# Tuning a minibinder against a STAS domain protein

The target is a STAS domain-containing protein from Alphaproteobacteria.

Target sequence: MGMKSDMAATVSLPPVLDITAAAPLAADLMAARGKDVSVDGSKVEKIGAQCIQVLLSAVATWVNDGMEFELARPSPVLVERLGIAGLEPANFSARNA

Starting minibinder: SREALEALAEKIGVNPEEIMKYLGFGAHVPPNPEEIFETNERLREEVKKKFGLTDEEYDELALFVIRIVREEAQ

Predicted structure:
Amino acid sequence: MGMKSDMAATVSLPPVLDITAAAPLAADLMAARGKDVSVDGSKVEKIGAQCIQVLLSAVATWVNDGMEFELARPSPVLVERLGIAGLEPANFSARNA
Amino acid sequence: SREALEALAEKIGVNPEEIMKYLGFGAHVPPNPEEIFETNERLREEVKKKFGLTDEEYDELALFVIRIVREEAQ
């Protein structure tokens, strides 16, 4: 457990993650770069392909950085939409072992 | 999963090989989230106009294409 990683960030996903949300989501995630991040998916009611791709790219960024990434409390709708794309919440995890 | 894409494309009235060509290009996931947005915003509007798609129809097709590209890249 790294002492500096105690400065974790939280990013809360809004209820509607359509194309208009993709740029703000990317910006919020990039603002948290360099810290462990927990992404709260509990409020999600709709998510489009662009926002899913933003999340996938963010996970890849955190993996490359060696930092922790977590998709926390994914809503049933979020899980369903991920499943269409052949994904599950575990695909959005980067753990520092 | 190509079967699911083909079924949806037929229901909407679009050629599945044609739509796959366009959406397959945008399904690659670079490590920079801002690059994904820049690439796919222009593509989304072009494809919606070309094929007469609603946002919902585009997203459904795009989700299946993401799955196909990921499966084929493994």

Every structure and binding outcome here is a computational prediction; none comes from an experiment.

## Round 1: What does F37Y do in the binder's third helix?

Prediction: The modelled interaction holds about steady, and the starting design remains the running best.

Binder Phe37 rests against target Ala22 and Ala23. Tyrosine, the same ring with a hydroxyl, keeps only Ala23, and binder Leu63 loses touch with target Ala85. The added polar group seems to offer these alanines nothing.

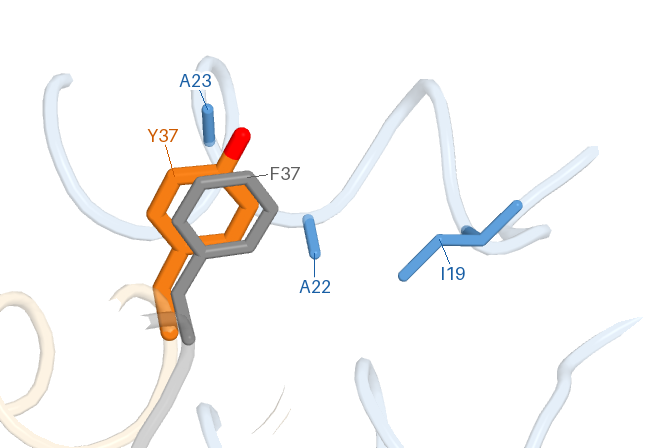
F37Y beside target Ile19, Ala22 and Ala23, with the old side chain gray, the new one orange and target residues blue. Throughout, dashed lines are the polar contacts of just the one model drawn; the discussion ignores those that don't recur across predictions.

## Round 2: How does A27R play out in the binder's loop?

Prediction: Predicted affinity falls sharply, and the change is dropped.

Binder Ala27 only grazes target Gln53. With a long, positively charged arginine there, the binder cannot be placed reliably on the target, so contacts cannot explain the loss.

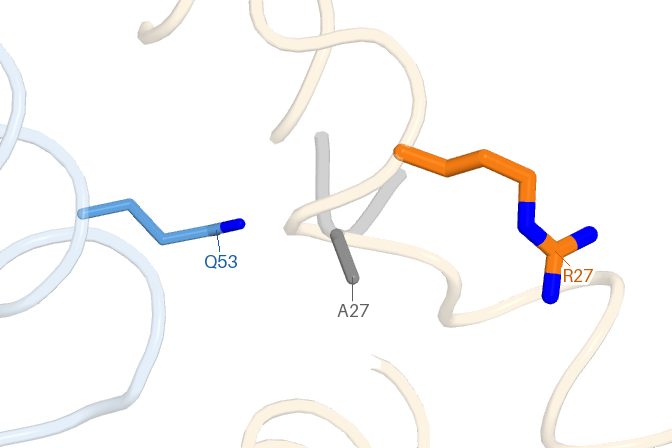
A27R near target Gln53, with the variant laid onto the earlier design's pose.

## Round 3: What happens when F37I trades a ring for a branch?

Prediction: The modelled interaction gets stronger, making this the running best.

Binder Ile37 keeps phenylalanine's contacts with target Ala22 and Ala23 and adds Ala26, a turn along the same helix. A compact, branched hydrocarbon probably fits this alanine-rich surface better than a flat ring.

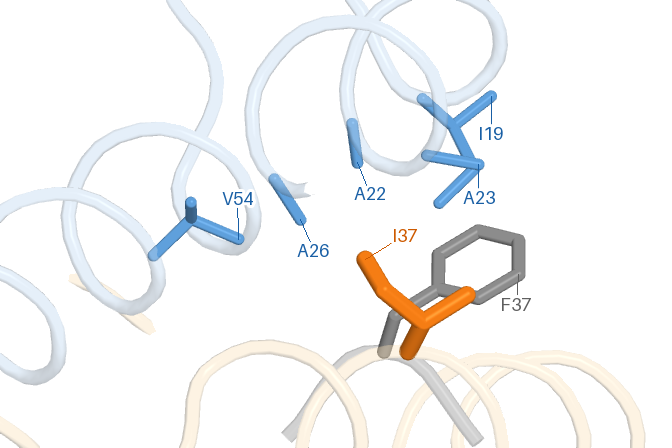
F37I with target Ile19, Ala22, Ala23, Ala26 and Val54.

## Round 4: What comes of adding a charge with N32D?

Prediction: Predicted affinity is essentially unchanged, so the binder keeps Asn32.

This loop residue makes a backbone hydrogen bond with target Ser57 as either asparagine or aspartate. Such a bond need not depend on the side chain, which may be why the negative charge is tolerated.

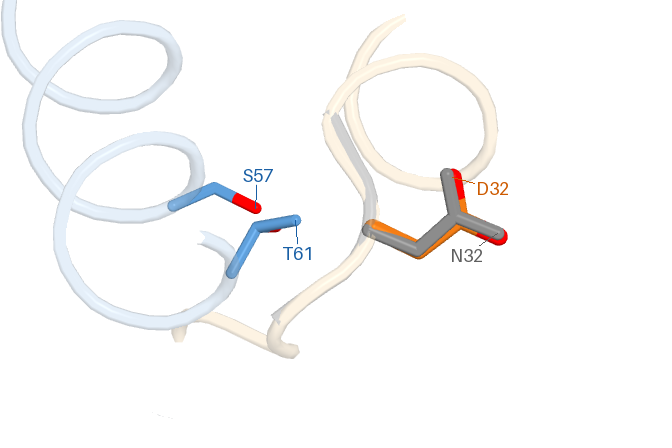
N32D beside target Ser57 and Thr61.

## Round 5: How does A62I fare in the binder's fourth helix?

Prediction: The change is predicted to weaken binding and is left behind.

Binder Ala62 hardly reaches target Ala49. Isoleucine sits against it, and binder Asp59 gains packing there too. The added contacts do not explain the decline, though the bulk or isoleucine's lower preference for helices might.

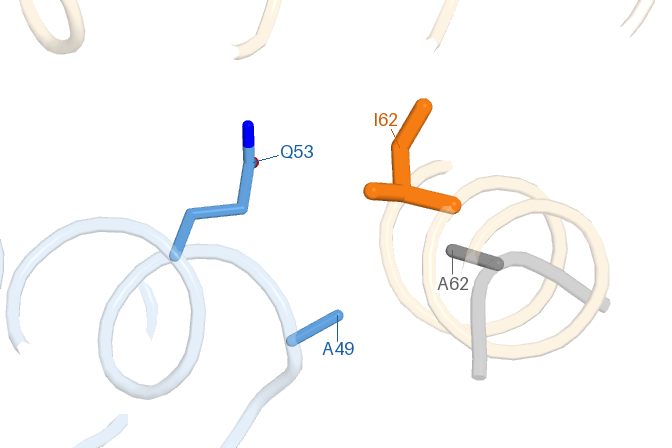
A62I near target Ala49 and Gln53.

## Round 6: What do A27Y and L63T do together?

Prediction: The modelled interaction stays about level, and neither change is kept.

In the binder's loop, Tyr27 goes beyond alanine's light touch, meeting target Ala49 and Gln53 and forming a backbone hydrogen bond to the latter. In the fourth helix, the smaller, more polar Thr63 retains leucine's contacts with target Ile84 and Ala85 but loses Ala49. A gain may offset a loss, or both changes may be neutral.

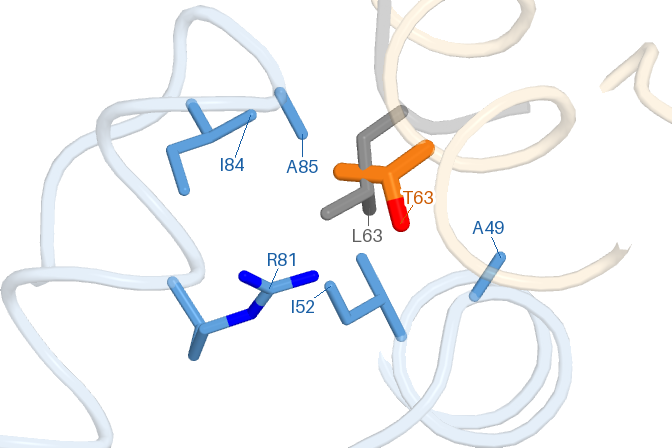
L63T with target Ala49, Ile52, Arg81, Ile84 and Ala85.

## Round 7: What is the effect of F64L in the fourth helix?

Prediction: Predicted affinity rises substantially, and F64L joins F37I in the running best.

Binder Phe64 lies against target Ile84, whereas leucine only brushes it. Elsewhere, binder Glu34 gains packing with target Ala26, and binder Arg44 with target Gln50. One plausible reading is that removing a bulky ring lets the rest of the binder settle more favorably.

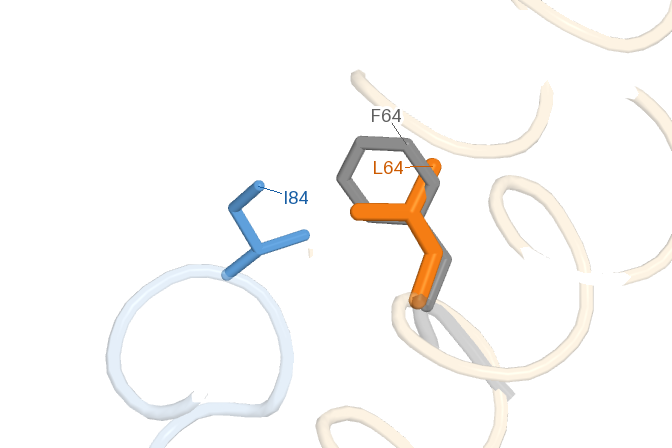
F64L beside target Ile84.

## Round 8: Where does I37Y lead?

Prediction: The modelled interaction gets weaker, so Ile37 stays.

Binder Tyr37 reaches target Ala23 and Ala26 but gives up Ala22. Other contacts go too, including binder Val29 with target Gln53 and binder Glu34 with target Ala26. This agrees with the earlier hint that rings suit the alanine patch less well than isoleucine.

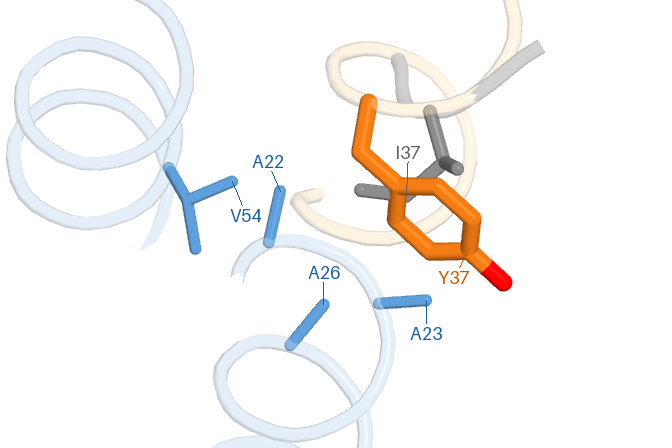
I37Y with target Ala22, Ala23, Ala26 and Val54.

## Round 9: What about I37F paired with V65A?

Prediction: Predicted affinity falls, and the running best stands.

Restoring binder Phe37 keeps target Ala22 and Ala23 but forfeits Ala26. Binder position 65, in the fourth helix, has no lasting target contact as valine or alanine. Round 3 makes the ring the likelier cause, although V65A could affect the binder's own fold.

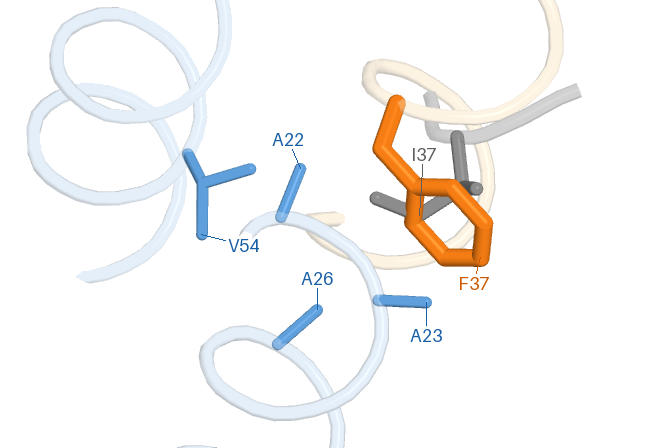
I37F with target Ala22, Ala23, Ala26 and Val54.

## Round 10: How does the design respond to L63H?

Prediction: This change is predicted to weaken binding greatly and is discarded.

Binder Leu63 sits among the nonpolar target residues Ala49, Ile84 and Ala85. Histidine picks up Gly48 and Arg81 but loses Ala85, while binder Arg44 loses its hydrogen bond and packing with target Gln50. Since polar threonine is tolerated in round 6's pair, the ring's shape may matter as much as its polarity.

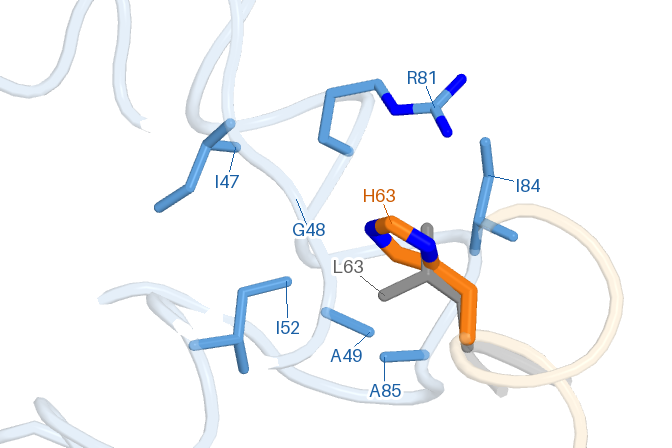
L63H among target residues including Gly48, Ala49, Arg81, Ile84 and Ala85.

## Round 11: What does P33L do at the start of the third helix?

Prediction: The modelled interaction weakens, and the binder retains Pro33.

Proline nestles against target Ala26, Met30, Val54, Ser57 and Ala58. Leucine reaches Leu29 but leaves Ala26 and Val54, and binder Asn32 loses its backbone hydrogen bond to target Ser57. Proline's compact, rigid ring probably both fits this spot and steadies the preceding loop.

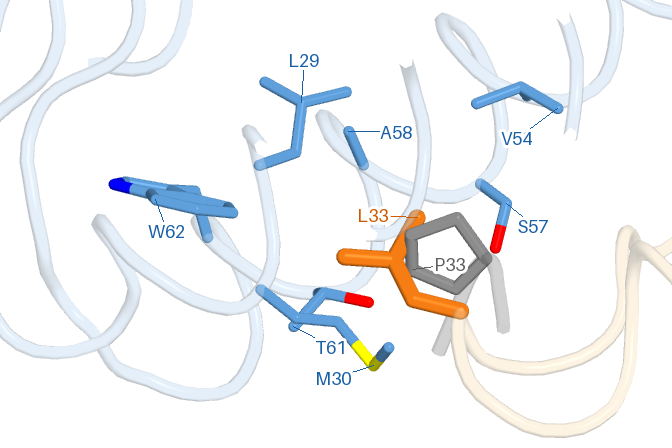
P33L with target residues including Leu29, Met30, Val54, Ser57 and Ala58.

## Round 12: What follows from combining G26L and N40S?

Prediction: The pair is predicted to strengthen binding, and both changes enter the running best.

In the binder's second helix, Leu26 preserves glycine's backbone hydrogen bond to target Gln53 and adds packing against it. In the third helix, Asn40's hydrogen bond to target Gln53 gives way to a backbone hydrogen bond between Ser40 and target Gln50. The shorter serine may make room for leucine, but neither change can be credited alone.

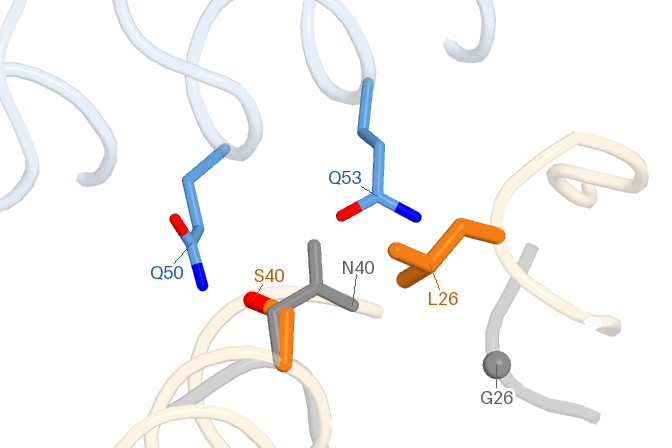
N40S and G26L beside target Gln50 and Gln53.

## Round 13: How do V29H and P33N fare together?

Prediction: Predicted affinity falls steeply, so neither is carried forward.

Binder Val29, in the loop, lies against target Gln53, Leu56 and Ser57, while binder Pro33 occupies the patch around target Met30. Neither polar replacement holds a steady target contact, and the loop's other contacts shift. Lost nonpolar packing is a likely cause, though each change's share is unknown.

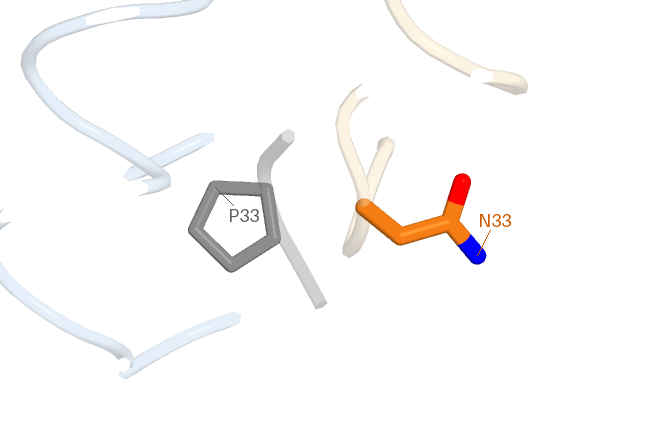
P33N with the old binder laid onto the new pose and no target residue close enough to draw.

## Round 14: What happens with L26Y in the second helix?

Prediction: The modelled interaction gets weaker, leaving Leu26 in place.

Binder Tyr26 still touches target Gln53, reaches Ala49 and hydrogen bonds to Gln50, but lacks leucine's backbone hydrogen bond to Gln53. Binder Ser40 gains hydrogen bonds to both glutamines. The new contacts may not repay the lost backbone bond or the cost of accommodating a ring.

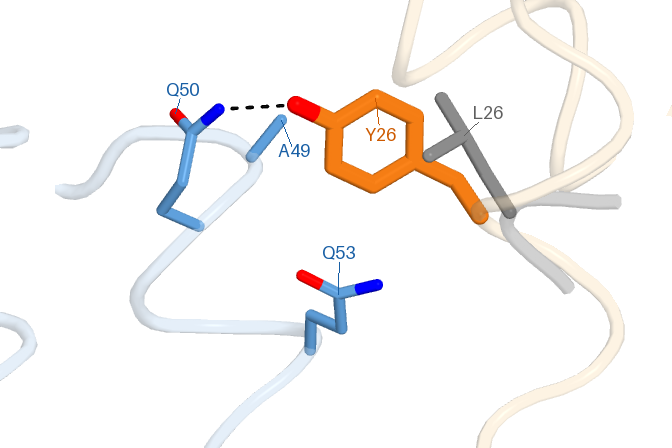
L26Y with target Ala49, Gln50 and Gln53.

## Round 15: What does swapping positive residues with R70K do?

Prediction: Predicted affinity stays about the same, and Arg70 remains.

From the binder's fourth helix, arginine leans on target Leu87 and hydrogen bonds to the backbone of target Gly86. Lysine keeps the charge and the Leu87 contact without that bond, suggesting the bond contributes little.

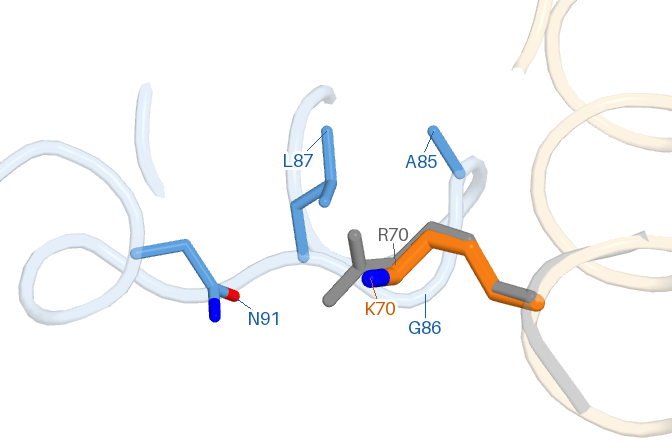
R70K near target Ala85, Gly86, Leu87 and Asn91.

## Round 16: What comes of removing a charge with E60V?

Prediction: The modelled interaction is about as strong as before, so the running best stands.

Binder Glu60, in the fourth helix, forms a salt bridge with target Arg81, whereas valine merely skims Arg81 and Ile84. Binder Glu56 now pairs with that arginine, which may compensate for the missing charge.

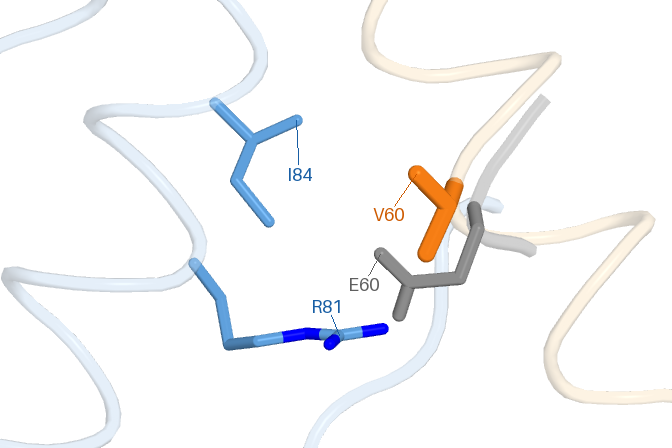
E60V beside target Arg81 and Ile84.

## Round 17: How does P33I turn out?

Prediction: The change is predicted to weaken binding severely and is not kept.

Compared with proline, binder Ile33 gains target Leu29 and backbone hydrogen bonds to Ser57 and Thr61, but loses packing against Val54 and Ser57. Binder Pro31 loses its packing with target Thr61, and binder Asn32 its backbone hydrogen bond there. Again, a nonpolar side chain alone seems unable to replace proline's geometry.

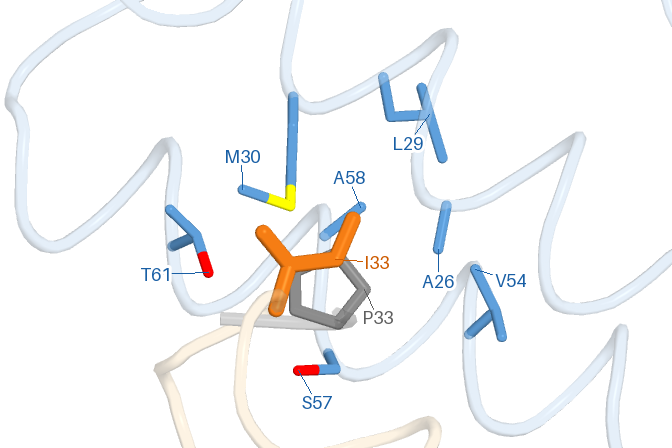
P33I with target residues including Leu29, Met30, Val54, Ser57 and Thr61.

## The final design

The overall best carries G26L, F37I, N40S and F64L. Its predicted binding is much stronger than the starting design's, and its interface is modelled with confidence.

Final sequence: SREALEALAEKIGVNPEEIMKYLGFLAHVPPNPEEIIETSERLREEVKKKFGLTDEEYDELALLVIRIVREEAQ

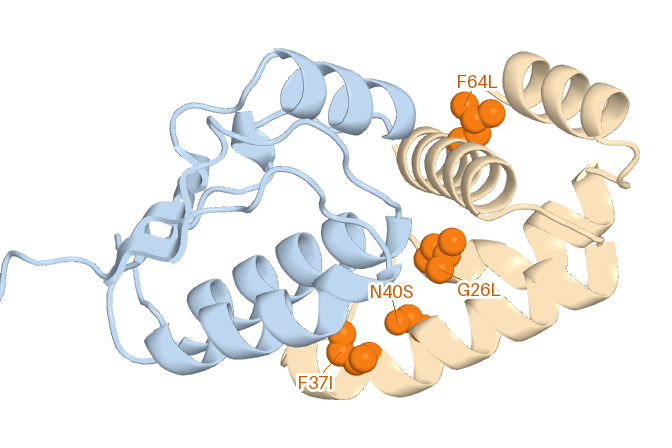
The final complex, with the target pale blue, the binder pale orange and side chains that differ from the start as orange spheres.

## What this target wants from a binder

The predictions favor compact nonpolar side chains on the target's helices: binder Pro33 against target Met30, Val54 and Ala58; binder Ile37 on target Ala22, Ala23 and Ala26; and binder Leu63 among target Ala49, Ile84 and Ala85. At binder position 64, they strongly prefer leucine to phenylalanine, despite its lighter contact.

They also favor binder Leu26 and Ser40 as a pair, beside target Gln53 and Gln50. The binder's loop from Val29 to Asn32 supplies packing and backbone hydrogen bonds around target Ser57 and Thr61. Binder Arg44, Asp59 and Arg67 add hydrogen bonds, though no round tests them, while positions 32, 60 and 70 tolerate the substitutions tried.

On the binder, the predictions argue against replacing Pro33, putting aromatic rings at 26 or 37, and introducing Arg27, Ile62 or His63. Several of those changes add contacts yet lower predicted affinity, so judge a side chain by how the whole interface fits around it.